# Designing a minibinder against a gamma carbonic anhydrase family protein

The target is a gamma carbonic anhydrase family protein from an Actinomycetota bacterium.

Target sequence: MPIYELDGRMPSIDSTAFVHPDAVLIGDVRIGKRASIWPSAVLRGDSSYISVGDETSIQDGTIIHCQTTNPTIIGSRCIIGHNTHLEGCVVEDKCLIGSGSTVLEEALVKSGALVAAQSLVPPGKIIPSNALAMGVPVKIRENAVAENIFEEGVQHYLHLCNLYKRTLREIN

Starting binder sequence: SDYVVLVFPDGDDDSVSDKDIIHFFAAYARSHGYDVDDDGLDDLSDDELEEKIKKLIKIFVKIMI

All structures and binding effects described here are computed predictions, not experimental measurements.

## Round 1: F8->L + F25->L

Binder loop residue F8 rests against target G135 and K139 and shares a backbone hydrogen bond with V136. F25, in the binder's first helix, contacts target A116, L132 and M134.

The pair is predicted to be deleterious, and the starting design stays. L8 keeps only the K139 contact, and L25 has no steady partner. Leucine may be too small to cover what the rings cover, though the two effects cannot be separated.

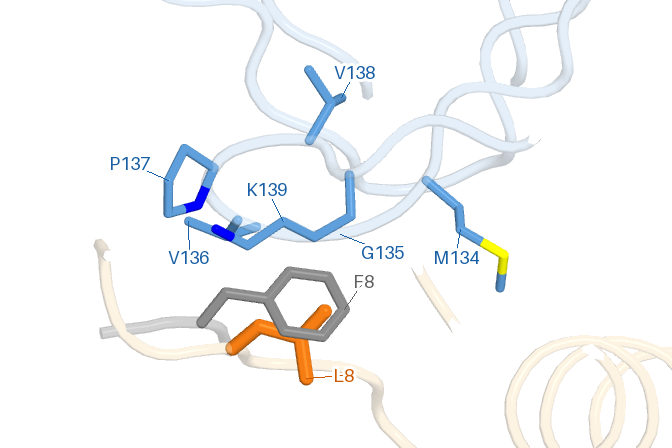
F8->L beside target M134 to K139, with the old side chain gray, the new one orange and target residues blue. The close-ups each come from a single predicted structure, whose polar contacts are dashed; the text goes by what most predictions agree on, which may be fewer bonds.

## Round 2: V4->P

Binder V4 lies in the N-terminal loop and makes no lasting contact with the target.

Proline is predicted to be neutral and is not kept. It also stays clear of the target, which probably explains the indifference.

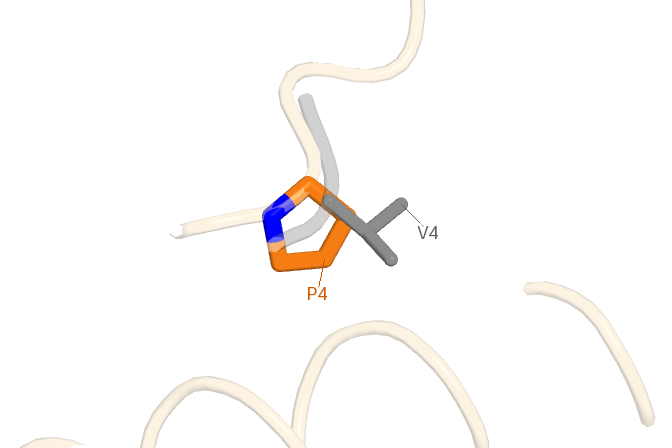
V4->P, with no target residue near enough to draw.

## Round 3: F8->K + M64->T

Binder F8 lies along target G135, V136 and K139, while M64, in the second helix, leans on target L96 and G98.

The calculation disfavors the pair, so it is dropped. K8 has no stable contact, T64 reaches only L96, and binder L6 loses its backbone hydrogen bond to target V136. Removing the ring may loosen the loop, and the shorter threonine may add to the cost.

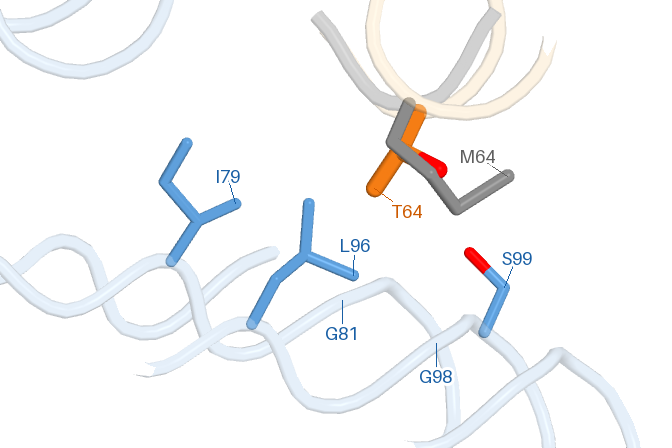
M64->T near target I79, G81, L96, G98 and S99.

## Round 4: L6->E + F24->W + Y28->K

Binder L6 touches target M134 and bonds to the V136 backbone. In the first helix, F24 meets target A116 and M134, and Y28 meets A117.

Together the mutations are predicted to be neutral, and none is retained. W24 keeps both partners, E6 and K28 lose theirs, and binder I57 gains a contact with target L114. Either the lost contacts matter little or the other changes offset them.

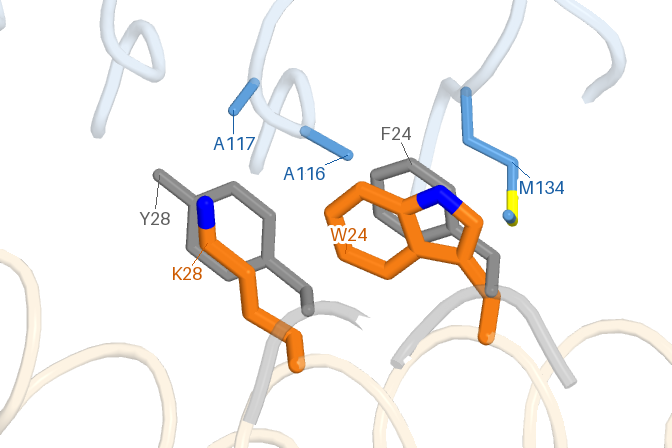
F24->W + Y28->K beside target A116, A117 and M134.

## Round 5: M64->E

Binder M64, at the end of the second helix, lies against target L96 and G98.

Glutamate is predicted to be beneficial, giving a new best design so far. E64 still contacts L96 and now hydrogen-bonds to both the backbone and the side chain of target S99. It likely suits this spot because its methylene groups cover the leucine while its carboxylate accepts hydrogen bonds far better than methionine can.

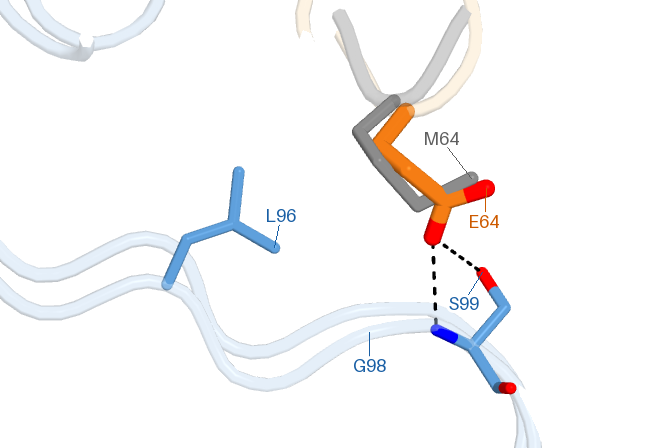
M64->E with target L96, G98 and S99.

## Round 6: F60->L

In the binder's second helix, F60 spans target L114, A116 and A117.

This mutation is strongly disfavored by the calculation, and F60 stays. L60 reaches only L114, and binder F24 loses touch with target A116. Since leucine is also hydrophobic, the ring's breadth seems to be what counts over these small alanine side chains.

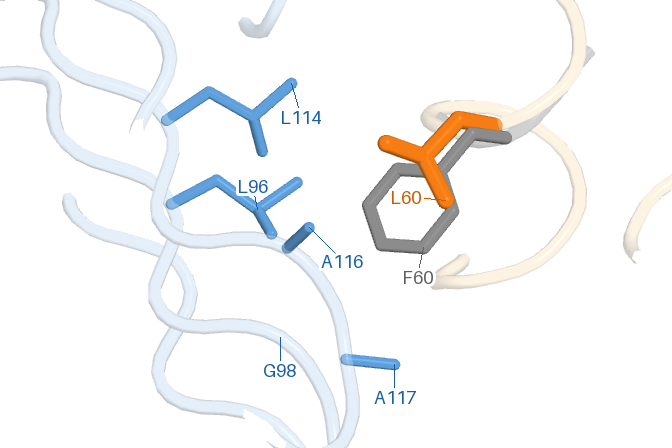
F60->L among target L96, G98, L114, A116 and A117.

## Round 7: V4->P + V61->I

Binder V4 has no steady partner, while V61, in the second helix, sits against target I149 and F150.

The predicted effect is neutral, and both valines remain. P4 again makes no lasting contact, and I61 adds target L96 to the existing partners. The site appears to have room for an extra carbon without rewarding it.

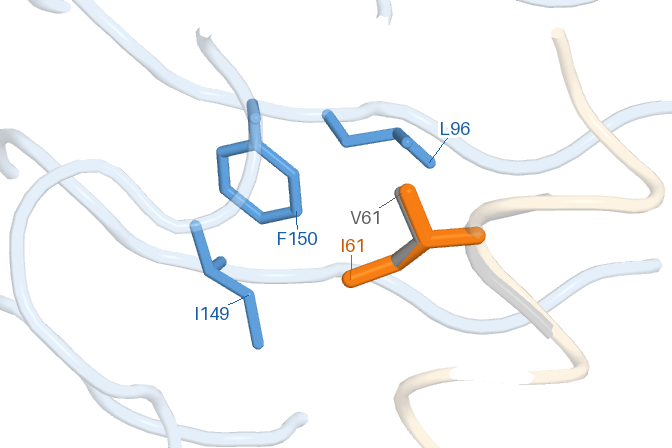
V61->I next to target L96, I149 and F150.

## Round 8: S15->K + D18->E + I65->Q

Binder loop residue S15 grazes target K139 and I140, and D18, in the first helix, forms a salt bridge with target R141. The binder's last residue, I65, rests on target G153 and H156.

The calculation favors the set, and all three join E64 in the best design so far. Q65 touches G153 and hydrogen-bonds to its backbone, and E18 adds packing to the salt bridge. K15 remains peripheral, but neighboring V16 gains packing and a backbone hydrogen bond with target I140. Any of these could contribute.

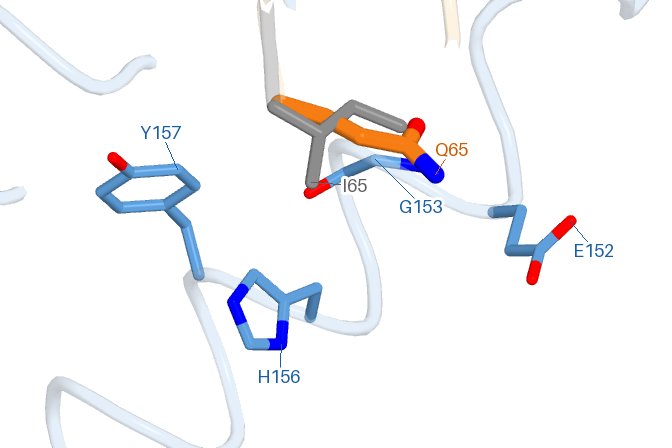
I65->Q beside target E152, G153, H156 and Y157.

## Round 9: V5->I + V7->Y + D13->Q

In the binder's loop, V5 contacts target Q118, while V7 and D13 only brush target V136 and K139, respectively.

This combination is predicted to be deleterious and is discarded. Y7 settles against V136, I5 loses Q118, and Q13 stays marginal. The cost may come from the lost contact or from removing a negative charge near K139.

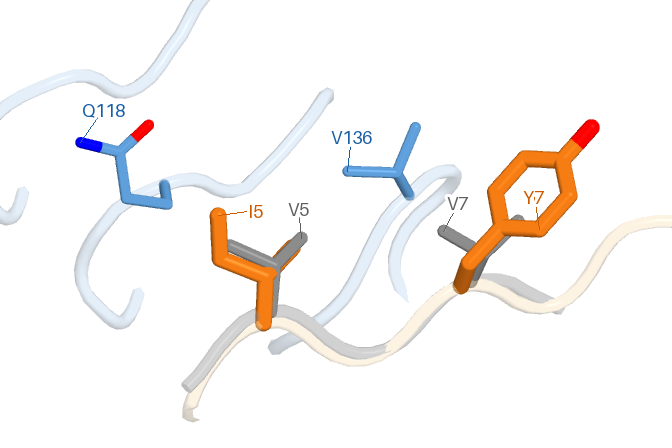
V5->I + V7->Y with target Q118 and V136.

## Round 10: K15->S

Binder K15, which only skims target K139 and I140, returns to its starting identity.

The reversal is disfavored by the calculation, so K15 stays. Serine makes equally faint contact, but binder V16 loses its packing against target I140 and R141. Position 15 may therefore act indirectly, through the shape of the loop.

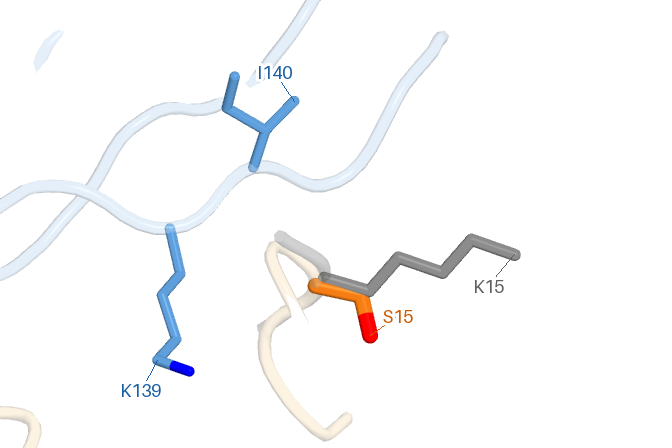
K15->S near target K139 and I140.

## Round 11: V16->F

Binder loop residue V16 nestles among target M134, K139, I140 and R141, with a backbone hydrogen bond to I140.

Phenylalanine is predicted to be highly deleterious and is rejected. F16 loses both interactions with I140, and binder D14 loses its links to target K125 and I140. The ring is probably too bulky to let the loop lie close to the target strand.

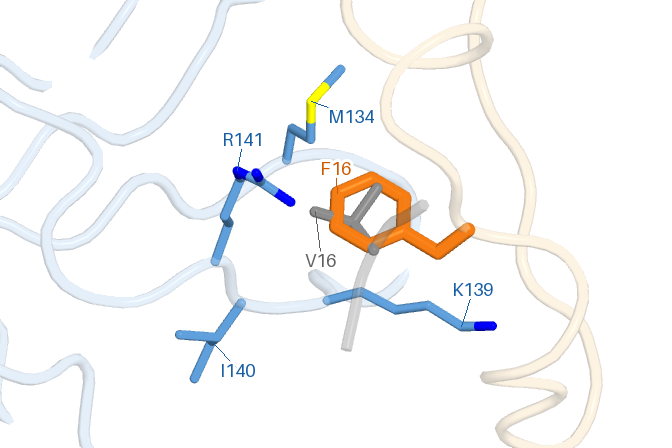
V16->F among target M134, K139, I140 and R141.

## Round 12: D14->E + K15->R

Binder D14 forms a salt bridge with target K125 and a backbone hydrogen bond with I140. K15 lightly touches target K139 and I140.

The calculation strongly disfavors the pair, and neither is kept. E14 gives up both partners for a salt bridge with K139, while R15 stays peripheral. Binder V5, L6 and F8 each lose an interaction too. Both charges are conserved, so the longer side chains may be shifting the loop.

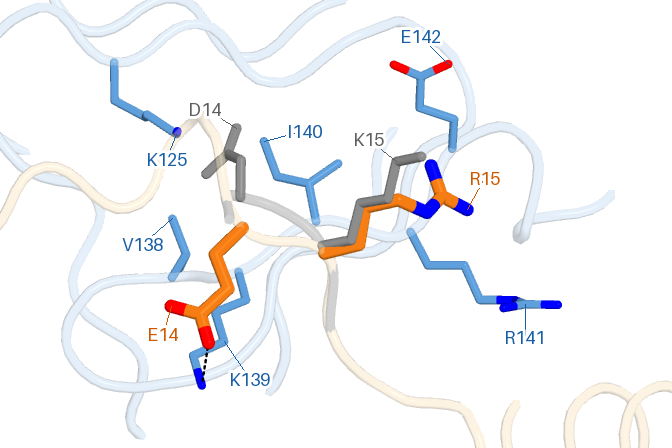
D14->E + K15->R near target K125 and V138 to E142.

## Round 13: L6->M + D14->N + K15->L

In the binder's loop, L6 engages target M134 and V136, D14 engages target K125 and I140, and K15 sits at the edge of the interface.

The trio is predicted to be neutral and is not adopted. M6 loses M134 but keeps the backbone bond to V136. N14 hydrogen-bonds to K125 and retains the I140 bond, and L15 hardly meets the target. This suggests that charge at positions 14 and 15 is not essential.

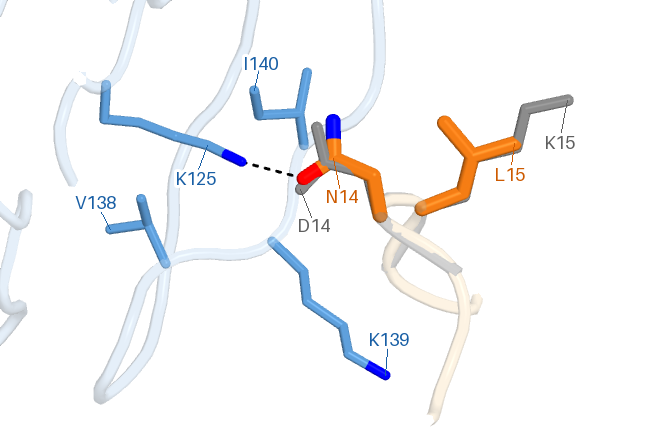
D14->N + K15->L with target K125, V138, K139 and I140.

## Round 14: L6->E + D13->M + E64->M

Binder L6 contacts target M134 and V136, and D13 grazes target K139. E64 lies on target L96 and hydrogen-bonds to S99.

The result is predicted to be severely deleterious, leaving the best design so far unchanged. M64 touches L96, G98 and S99 without hydrogen bonding, E6 disengages, and M13 stays marginal. Binder F8 also loses its hold on target G135 and V136. Undoing the gain of round 5 likely explains part of the drop, and a loosened loop may add to it.

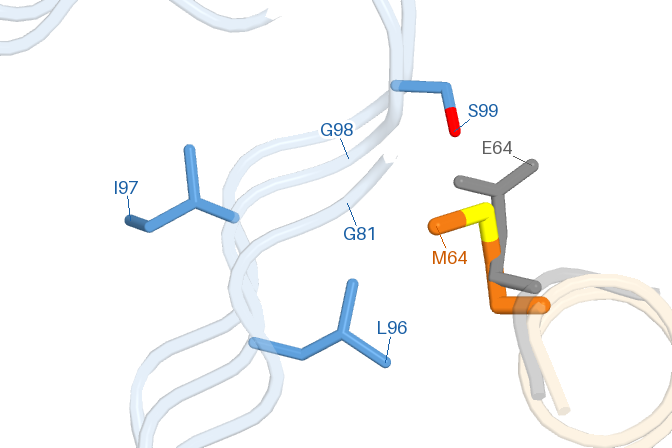
E64->M beside target G81 and L96 to S99.

## Round 15: K15->P + E18->D

Binder K15 brushes target K139 and I140, while E18 lies against target R141 and forms a salt bridge with it.

Favored by the calculation, both mutations enter the best design so far. D18 keeps the salt bridge and P15 remains peripheral. Binder D14 loses its bonds to target K125 and I140, and binder I57 parts from target A144, so the contacts do not explain the gain. Proline might stiffen the loop in a useful shape, but its effect is not isolated.

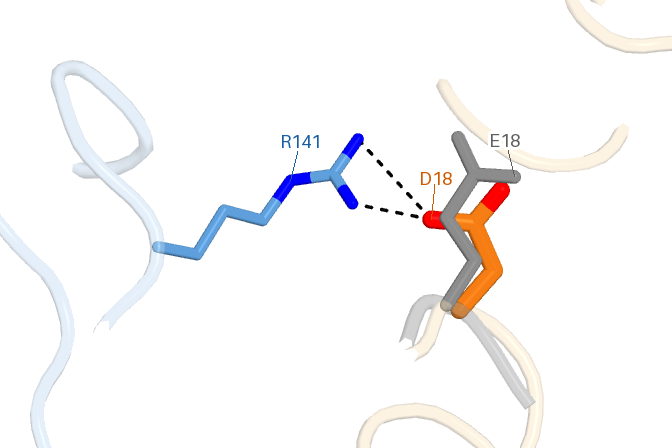
E18->D with target R141.

## Round 16: V16->P

Binder V16 now contacts target M134, K139 and R141 and bonds to the I140 backbone.

The mutation is predicted to be neutral, and valine stays. Proline, which has no backbone NH, loses the hydrogen bond but touches I140 as well as the other partners. Its compact ring plausibly fits well enough to compensate.

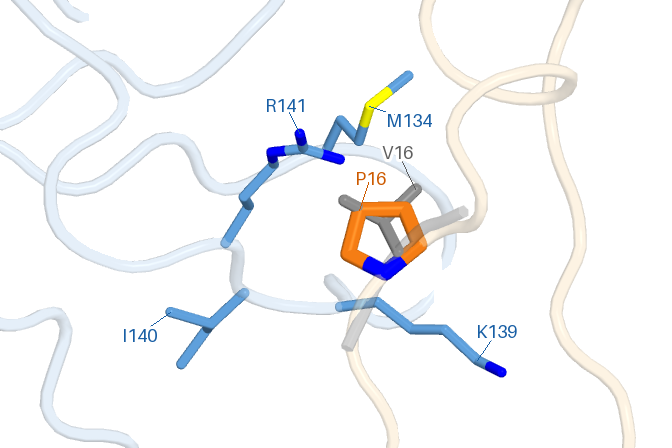
V16->P among target M134, K139, I140 and R141.

## Round 17: F8->Q

Binder F8 covers target G135 and K139, with its backbone bonded to V136.

The calculation heavily disfavors glutamine, so F8 is retained. Q8 merely skims target P137. Binder D12 also loses a salt bridge to target K139, and binder V16 its bond to I140. As rounds 1 and 3 also suggest, the ring seems to anchor the wider loop.

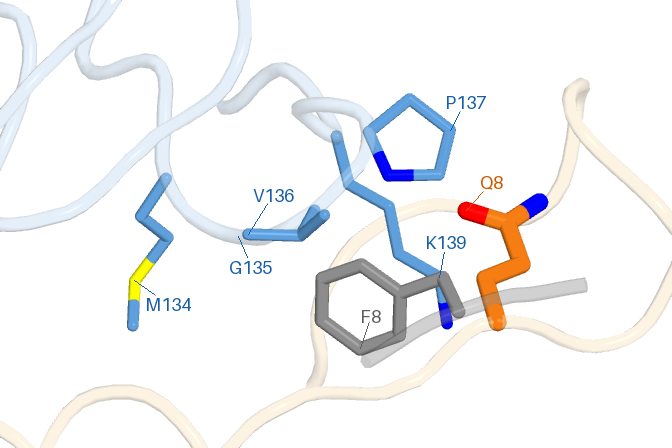
F8->Q beside target M134 to P137 and K139.

## Round 18: D13->S

At this stage, binder loop residue D13 has no persistent contact with the target.

Serine is predicted to be deleterious and is not kept. S13 has no steady partner either, so the contacts offer no explanation. Aspartate may help through loop shape or longer-range attraction to the target's basic residues.

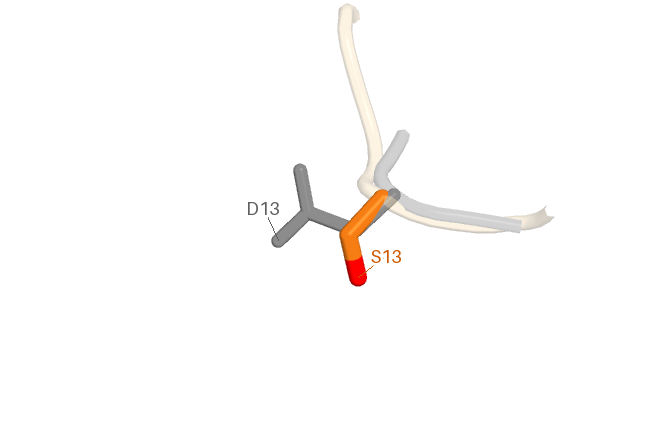
D13->S, with no target residue close enough to show.

## The final design

The overall best is the design from round 15, which differs from the start by S15->P + M64->E + I65->Q. The calculation strongly favors it over the starting design, and its interface is predicted with confidence.

Final binder sequence: SDYVVLVFPDGDDDPVSDKDIIHFFAAYARSHGYDVDDDGLDDLSDDELEEKIKKLIKIFVKIEQ

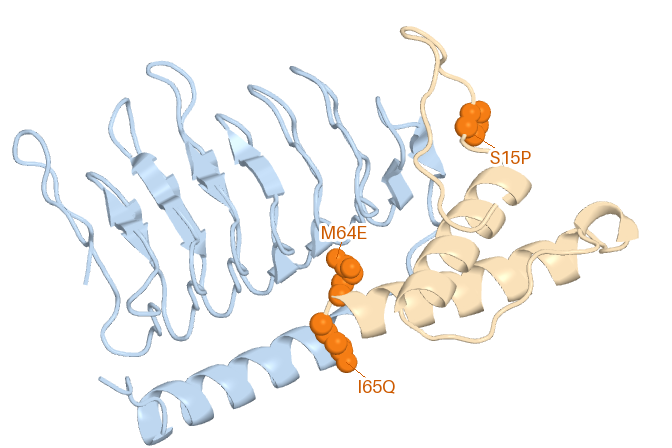
The final complex, with the target pale blue, the binder pale orange and side chains that differ from the start as orange spheres.

## What this target wants from a binder

The predictions favor a hydrophobic center, with the binder's F60 ring over target L96, L114, A116 and A117. Binder I21, F24, F25 and Y28 together cover target A116, A117, L132 and M134, and valine or isoleucine at 61 meets target I149 and F150.

Around this center, they favor polar partners. Binder E64 hydrogen-bonds to target S99, and an acid at 18 pairs with target R141, joined by binder E50 in the final model. Binder Q65 bonds to the target G153 backbone, though it is never tested alone.

Along target M134 to R141, the favored binder loop has an aromatic F8, a compact residue at 16, and backbone hydrogen bonds to target V136 and I140. It also carries D12, paired with target K139, along with D13 and P15, whose roles appear indirect.

The predictions argue most strongly against shrinking F60, replacing the F8 ring, putting bulk at 16, or lengthening 14 and 15 together. They also disfavor serine at 13 or 15 and giving up the glutamate at 64.